A protein surface that mixes aromatic rings with charged groups poses a problem for any binder: it must cover nonpolar area closely without leaving charges and hydrogen-bonding groups stripped of water and unpaired. The site considered here is such a surface, with strands rich in aromatic residues bordered by loops that carry both acidic and basic side chains. It belongs to a gliding motility-associated C-terminal domain-containing protein from Flavobacteriaceae, and the sequence may represent a single domain.

Target sequence: DNDGIPDYLDTDETVTIYNEFTPNGDGDNDTFYIEFIERYPNNNLEIYNRWGNLIYSKKGYDNTFKGVSNGRLNIDENSKLPVGTYFYVLDLGESGKEPLKGWLYINR

The binder is a 115-residue nanobody (VHH) with three complementarity-determining regions, CDR1 to CDR3.

Starting sequence: QVQLQESGGGLVQPGGSLRLSCAASGSTVSIDFMGWYRQPPGKQREWVATISEGGRPFYADSVKGRFAISRDNAKNTVYLQMNDLKPEDTAVYYCNAEAGSAESWGQGTQVTVSS

All structures and binding effects described here are computed, and none is measured. Residues are numbered sequentially along each chain, not by an antibody numbering scheme. Each variant is built on and compared with the baseline, the best design up to that point. The first baseline is the starting design, for which the calculation finds no reliable binding pose.

## Variant 1: Phe33 to Ile

Changing the binder's Phe33, in CDR1, to Ile is disfavored by the calculation. The substitution trades a flat aromatic ring for a smaller, branched side chain. Neither design docks reliably, so no particular contact can account for the result.

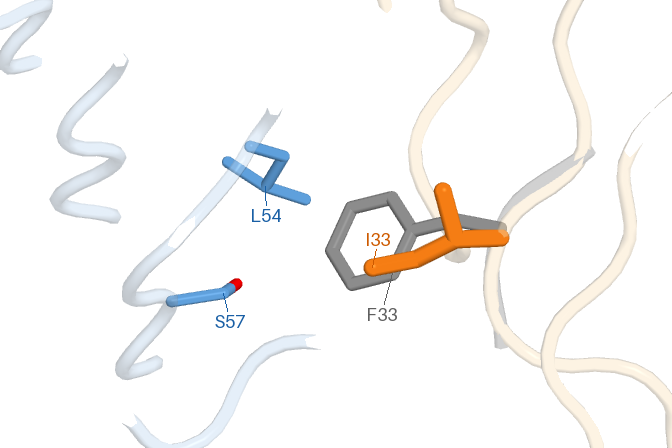
Phe33 to Ile near target Leu54 and Ser57, with the old binder laid onto the new pose; in the close-ups, the old side chain is gray, the new one orange and target residues blue. Here and below, any dashes link polar atoms that lie close in one sampled model; a bond that most other predictions lack is treated as absent in the text.

## Variant 2: Glu98 to Leu

With Leu in place of the binder's Glu98, in CDR3, predicted binding is essentially unchanged. Exchanging this negative charge for a nonpolar side chain leaves the pose unresolved, and Glu98 stays in the baseline.

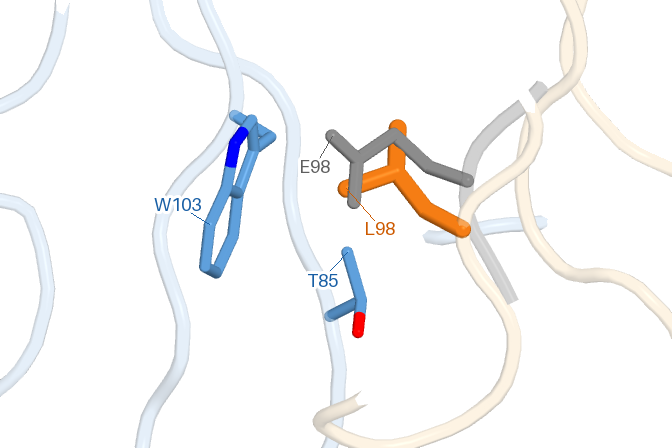
Glu98 to Leu, shown with target Thr85 and Trp103.

## Variant 3: Ser30 to Asp

Substituting Asp for Ser30 in CDR1 gives a variant predicted to bind more weakly. A small neutral side chain becomes a carboxylate, but without a dependable pose its surroundings are unknown.

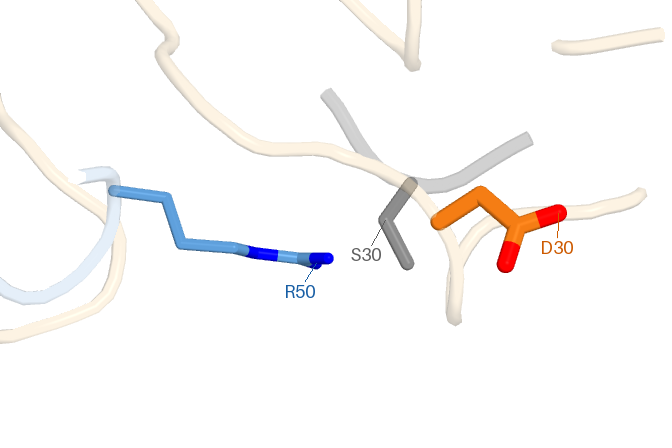
Ser30 to Asp, shown with target Arg50.

## Variant 4: Phe58 to Tyr

The calculation disfavors Tyr in place of Phe58 in CDR2. The ring is retained and gains a hydroxyl group, which generally needs water or a hydrogen-bond partner. Docking remains too uncertain to show whether it finds either.

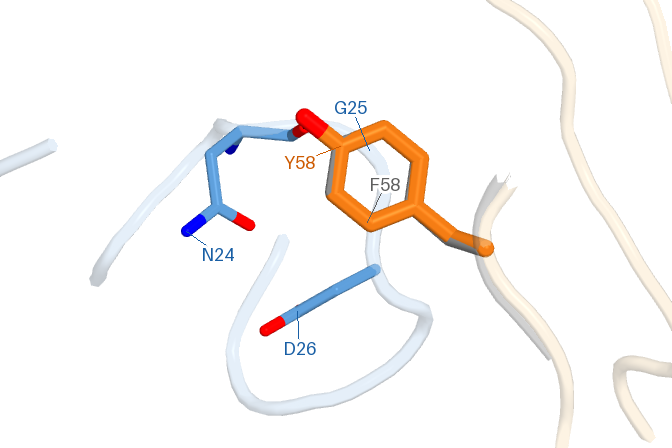
Phe58 to Tyr near target Asn24, Gly25 and Asp26, with the old binder laid onto the new pose.

## Variant 5: Gly54 to Ala

When Gly54 in CDR2 becomes Ala, predicted binding weakens. The added methyl group takes up space and restricts the backbone. Either effect could matter in a loop, though no trustworthy pose is available to distinguish them.

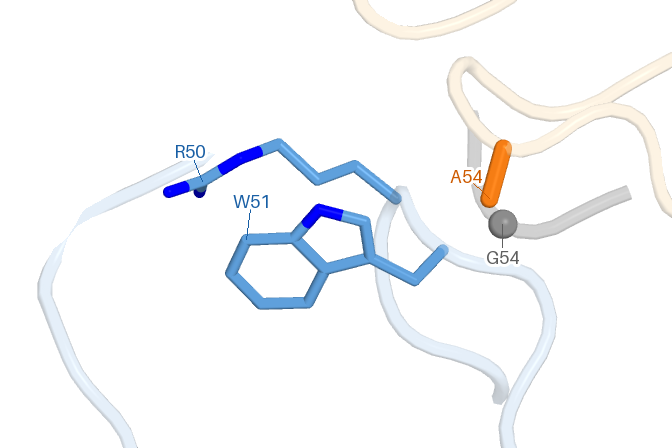
Gly54 to Ala, shown with target Arg50 and Trp51.

## Variant 6: Ser52 to Arg

Ser52 to Arg, also in CDR2, is disfavored by the calculation. It introduces a long, positively charged side chain where a short, neutral one stood. The binder still has no defined placement, so contacts offer no explanation.

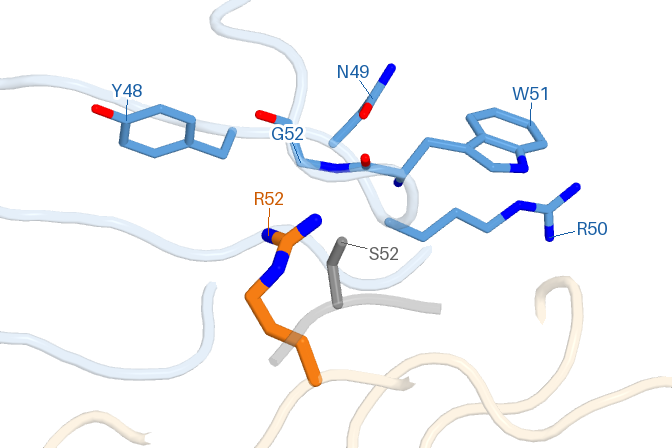
Ser52 to Arg, shown with target Tyr48, Asn49, Arg50, Trp51 and Gly52.

## Variant 7: Phe33 to Gln

The variant carrying Gln at CDR1 position 33 is predicted to bind more weakly. Its pose is again uncertain. Since a polar amide and the nonpolar Ile both fall short of Phe, the aromatic ring itself may be useful.

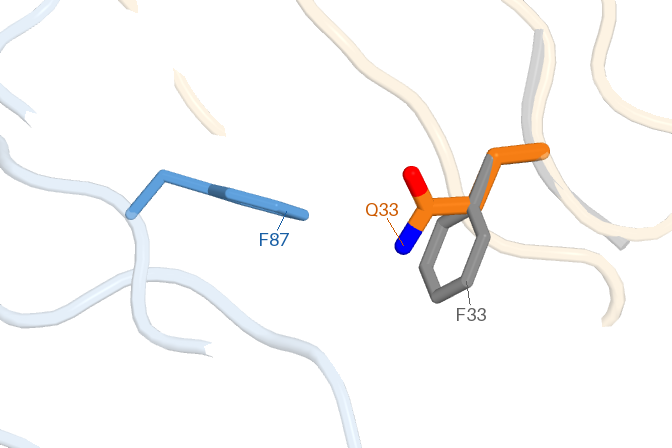
Phe33 to Gln near target Phe87, with the old binder laid onto the new pose.

## Variant 8: Phe58 to Leu

Replacing Phe58 in CDR2 with Leu also lowers predicted binding. Leu keeps the hydrophobic character but lacks the flat ring. Together with the Tyr result, this suggests a preference for an unmodified phenyl group, although no reliable pose supports the inference. The starting design remains the baseline.

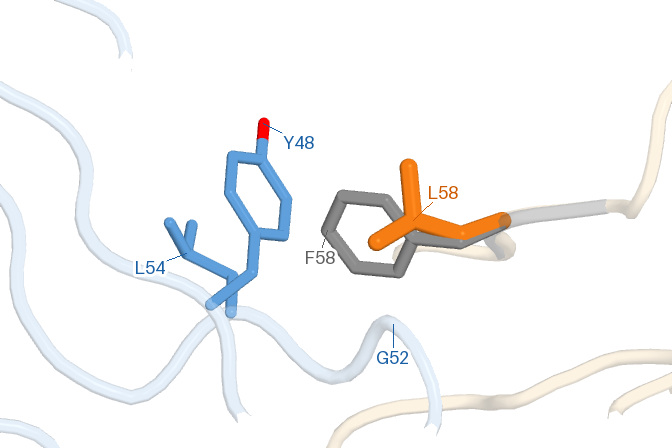
Phe58 to Leu near target Tyr48, Gly52 and Leu54, with the old binder laid onto the new pose.

## Variant 9: Glu98 to Ile

Glu98 to Ile in CDR3 is favored by the calculation and becomes the new baseline. A well-defined pose now emerges, with Ile98 resting against target Thr85 and Trp103. An indole ring and a threonine methyl group are plausible partners for a nonpolar side chain.

Hydrophobicity alone cannot be the reason, because Leu makes no appreciable difference at this position. Ile branches closer to the backbone, and that shape may fit the surface better or steady the loop.

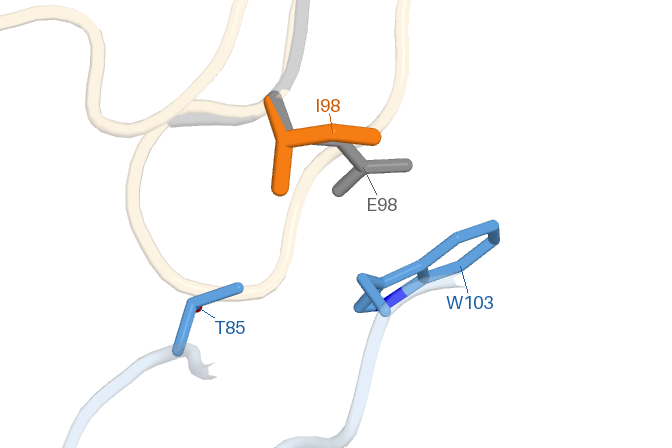
Glu98 to Ile, shown with target Thr85 and Trp103.

## Variant 10: Gly54 to Val and Ile98 to Val

Combining Gly54 to Val in CDR2 with Ile98 to Val in CDR3 is strongly disfavored by the calculation. In the baseline, Gly54 forms a backbone-to-backbone hydrogen bond with target Arg50, while Ile98 lies against target Thr85 and Trp103. The variant no longer docks reliably.

Val could distort the loop at position 54, consistent with the Ala result, and it offers one carbon less for packing at position 98. The two effects cannot be separated, and neither substitution is kept.

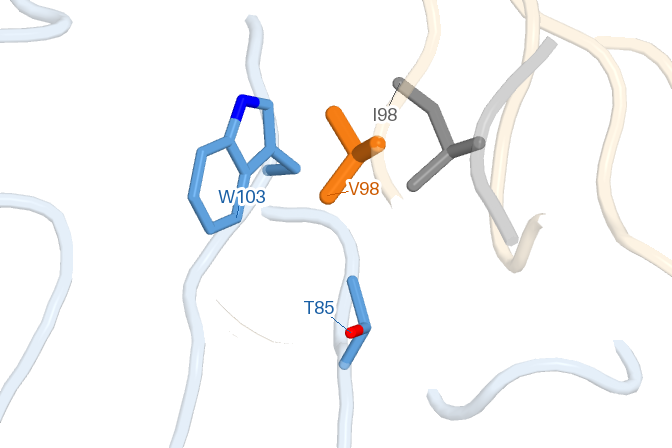
Ile98 to Val, shown with target Thr85 and Trp103.

## Variant 11: Asp32 to Tyr

With Asp32 in CDR1 changed to Tyr, the binder is predicted to bind far more weakly. Asp32 forms a salt bridge with target Arg50 and sits against both that residue and target Thr85. With Tyr, the defined pose is lost. Removal of the charge pair is a likely cause, and the bulky ring may also crowd this spot.

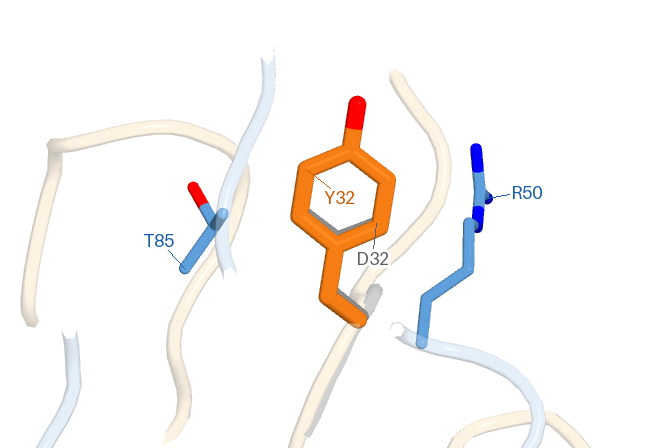
Asp32 to Tyr near target Arg50 and Thr85, with the variant laid onto the earlier design's pose.

## Variant 12: Glu53 to Leu

Leu in place of Glu53 in CDR2 yields a variant predicted to bind more tightly, and it is carried forward. Glu53 makes a salt bridge and a backbone-to-backbone hydrogen bond with target Arg50, and it contacts target Trp51. Leu gives up the salt bridge, keeps the backbone bond and lies against both residues. Elsewhere, binder Phe58 gains contact with target Val89, and the backbone of binder Tyr59 hydrogen-bonds to target Lys101.

Target Arg50 has another acidic partner in binder Asp32, so Glu53 may contribute less than a side chain that covers the arginine's hydrocarbon stem and the adjacent indole.

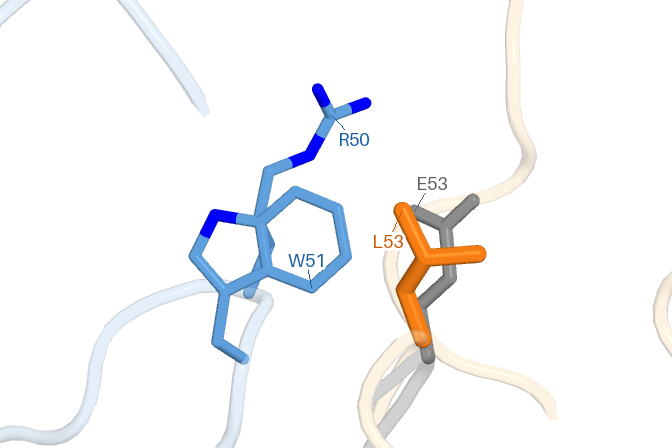
Glu53 to Leu, shown with target Arg50 and Trp51.

## Variant 13: Phe33 to Ile

Phe33 to Ile, now made in the Leu53 and Ile98 background, sharply weakens predicted binding. In this baseline the CDR1 ring nestles among target Arg50, Thr85, Tyr86 and Phe87, and with Ile no dependable pose remains. The smaller side chain probably cannot span that patch, a reading consistent with both earlier substitutions at this position. Phe33 is retained.

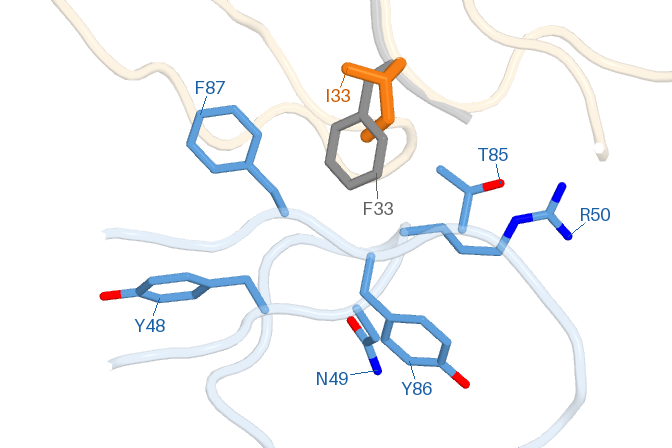
Phe33 to Ile near target Tyr48, Asn49, Arg50, Thr85, Tyr86 and Phe87, with the variant laid onto the earlier design's pose.

## Variant 14: Ile98 to Lys

The calculation disfavors changing Ile98 in CDR3 to Lys. Like Ile, Lys lies against target Thr85 and Trp103, presumably through its methylene groups, but the wider interface shifts. Binder Phe33 and Thr50 gain contact with target Trp103, and binder Ser52 hydrogen-bonds to the backbone of target Trp51. Meanwhile, binder Phe58 loses target Val89, and the bond from binder Tyr59 to target Lys101 disappears.

These exchanges do not clearly explain the outcome. A flexible, charged chain may seat the binder less well than the compact Ile, which stays.

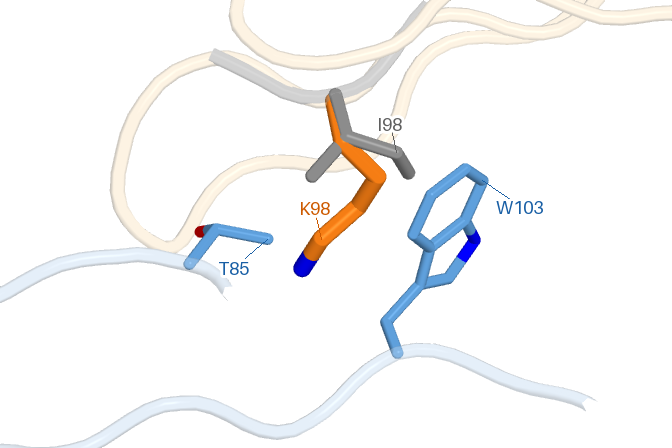
Ile98 to Lys, shown with target Thr85 and Trp103.

## Variant 15: Ser52 to Leu and Ala102 to Arg

Together, Ser52 to Leu in CDR2 and Ala102 to Arg in CDR3 are favored by the calculation, and both enter the baseline. Ser52 only grazes target Arg50, Trp51 and Gly52, whereas Leu reaches the ring of target Phe87. Neither Ala nor Arg at position 102 makes a persistent contact. Binder Asp32 gains a hydrogen bond to target Thr85 and loses its packing against Arg50, though the salt bridge remains. Binder Phe33 adds target Trp103, and Ile98 loses Thr85.

A nonpolar side chain plausibly suits Phe87, which would also fit the weaker prediction for Arg at position 52. However, neither substitution is tested alone, so the gain belongs to the pair.

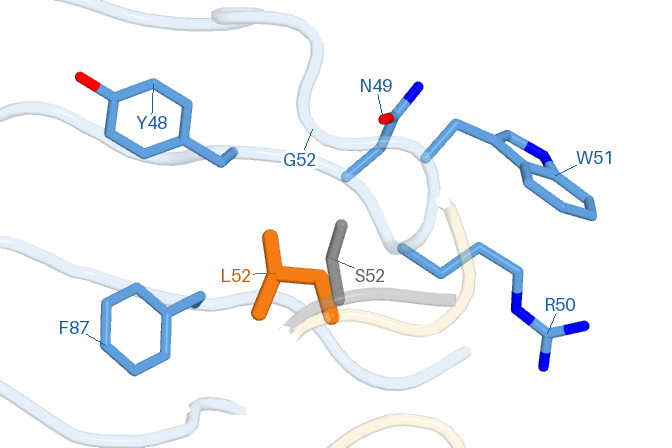
Ser52 to Leu, shown with target Tyr48, Asn49, Arg50, Trp51, Gly52 and Phe87.

## Variant 16: Ser30 to Pro and Ala99 to Leu

Ser30 to Pro in CDR1, paired with Ala99 to Leu in CDR3, leaves predicted binding about the same. Ser30 just brushes target Arg50, and Pro has no lasting contact. Position 99 does not engage the target steadily as either Ala or Leu. The added nonpolar surface appears to find no partner, and the baseline is unchanged.

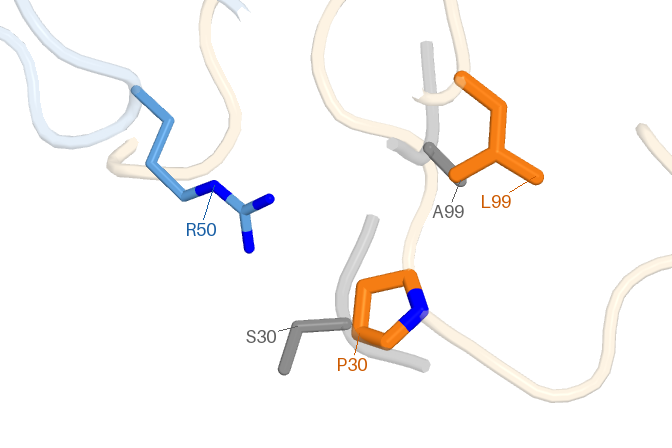
Ser30 to Pro and Ala99 to Leu, shown with target Arg50.

## The resulting design

The best design overall is variant 15, which carries Ser52 to Leu, Glu53 to Leu, Glu98 to Ile and Ala102 to Arg. It is predicted to bind far more tightly than the starting design, and its modelled interface is well defined.

Final sequence: QVQLQESGGGLVQPGGSLRLSCAASGSTVSIDFMGWYRQPPGKQREWVATILLGGRPFYADSVKGRFAISRDNAKNTVYLQMNDLKPEDTAVYYCNAIAGSRESWGQGTQVTVSS

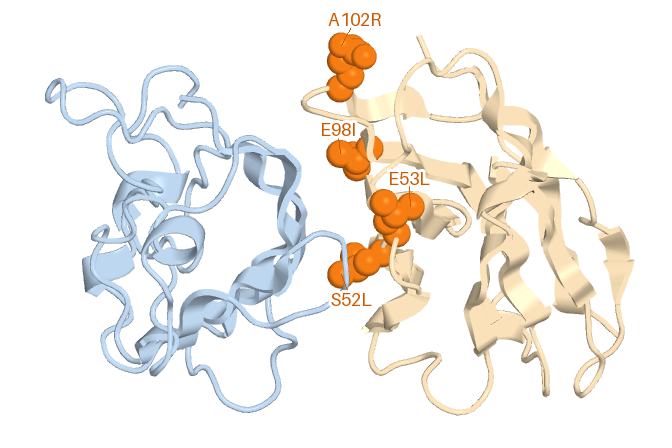
The whole final complex, with the target in pale blue, the binder in pale orange and the side chains that differ from the start as orange spheres.

## What the target asks of a binder

The predictions favor nonpolar coverage of the target's aromatic strands. Binder Phe33 is central, touching target Arg50, Thr85, Tyr86, Phe87 and Trp103, while binder Phe58 covers target Tyr48, Phe87 and Val89. Phe is preferred over the alternatives tried at both positions, although position 58 is tested only without a reliable pose. Ile is the favored partner for target Trp103 at position 98. Leu52 joins binder Thr50 against target Phe87, but its benefit is seen only together with Arg102.

Around target Arg50, the predictions favor a division of roles: Asp32 supplies the salt bridge, Leu53 covers Arg50 and Trp51, and the backbones of Leu53 and Gly54 provide hydrogen bonds.

Other modelled contacts are untested. Binder Arg56 meets target Tyr48 and Gly52, Trp47 meets target Lys101, Gly100 hydrogen-bonds to target Thr85, and Ser101 meets target Tyr105. Binder Asp61 makes a backbone hydrogen bond to target Glu98, at the possible cost of bringing like charges together.

The predictions argue against losing the ring at position 33, replacing Asp32 with Tyr, enlarging Gly54, or placing Asp at 30, Arg at 52, or Glu or Lys at 98. Added hydrophobic bulk is favored only selectively, where its shape appears to match a nonpolar patch of the target.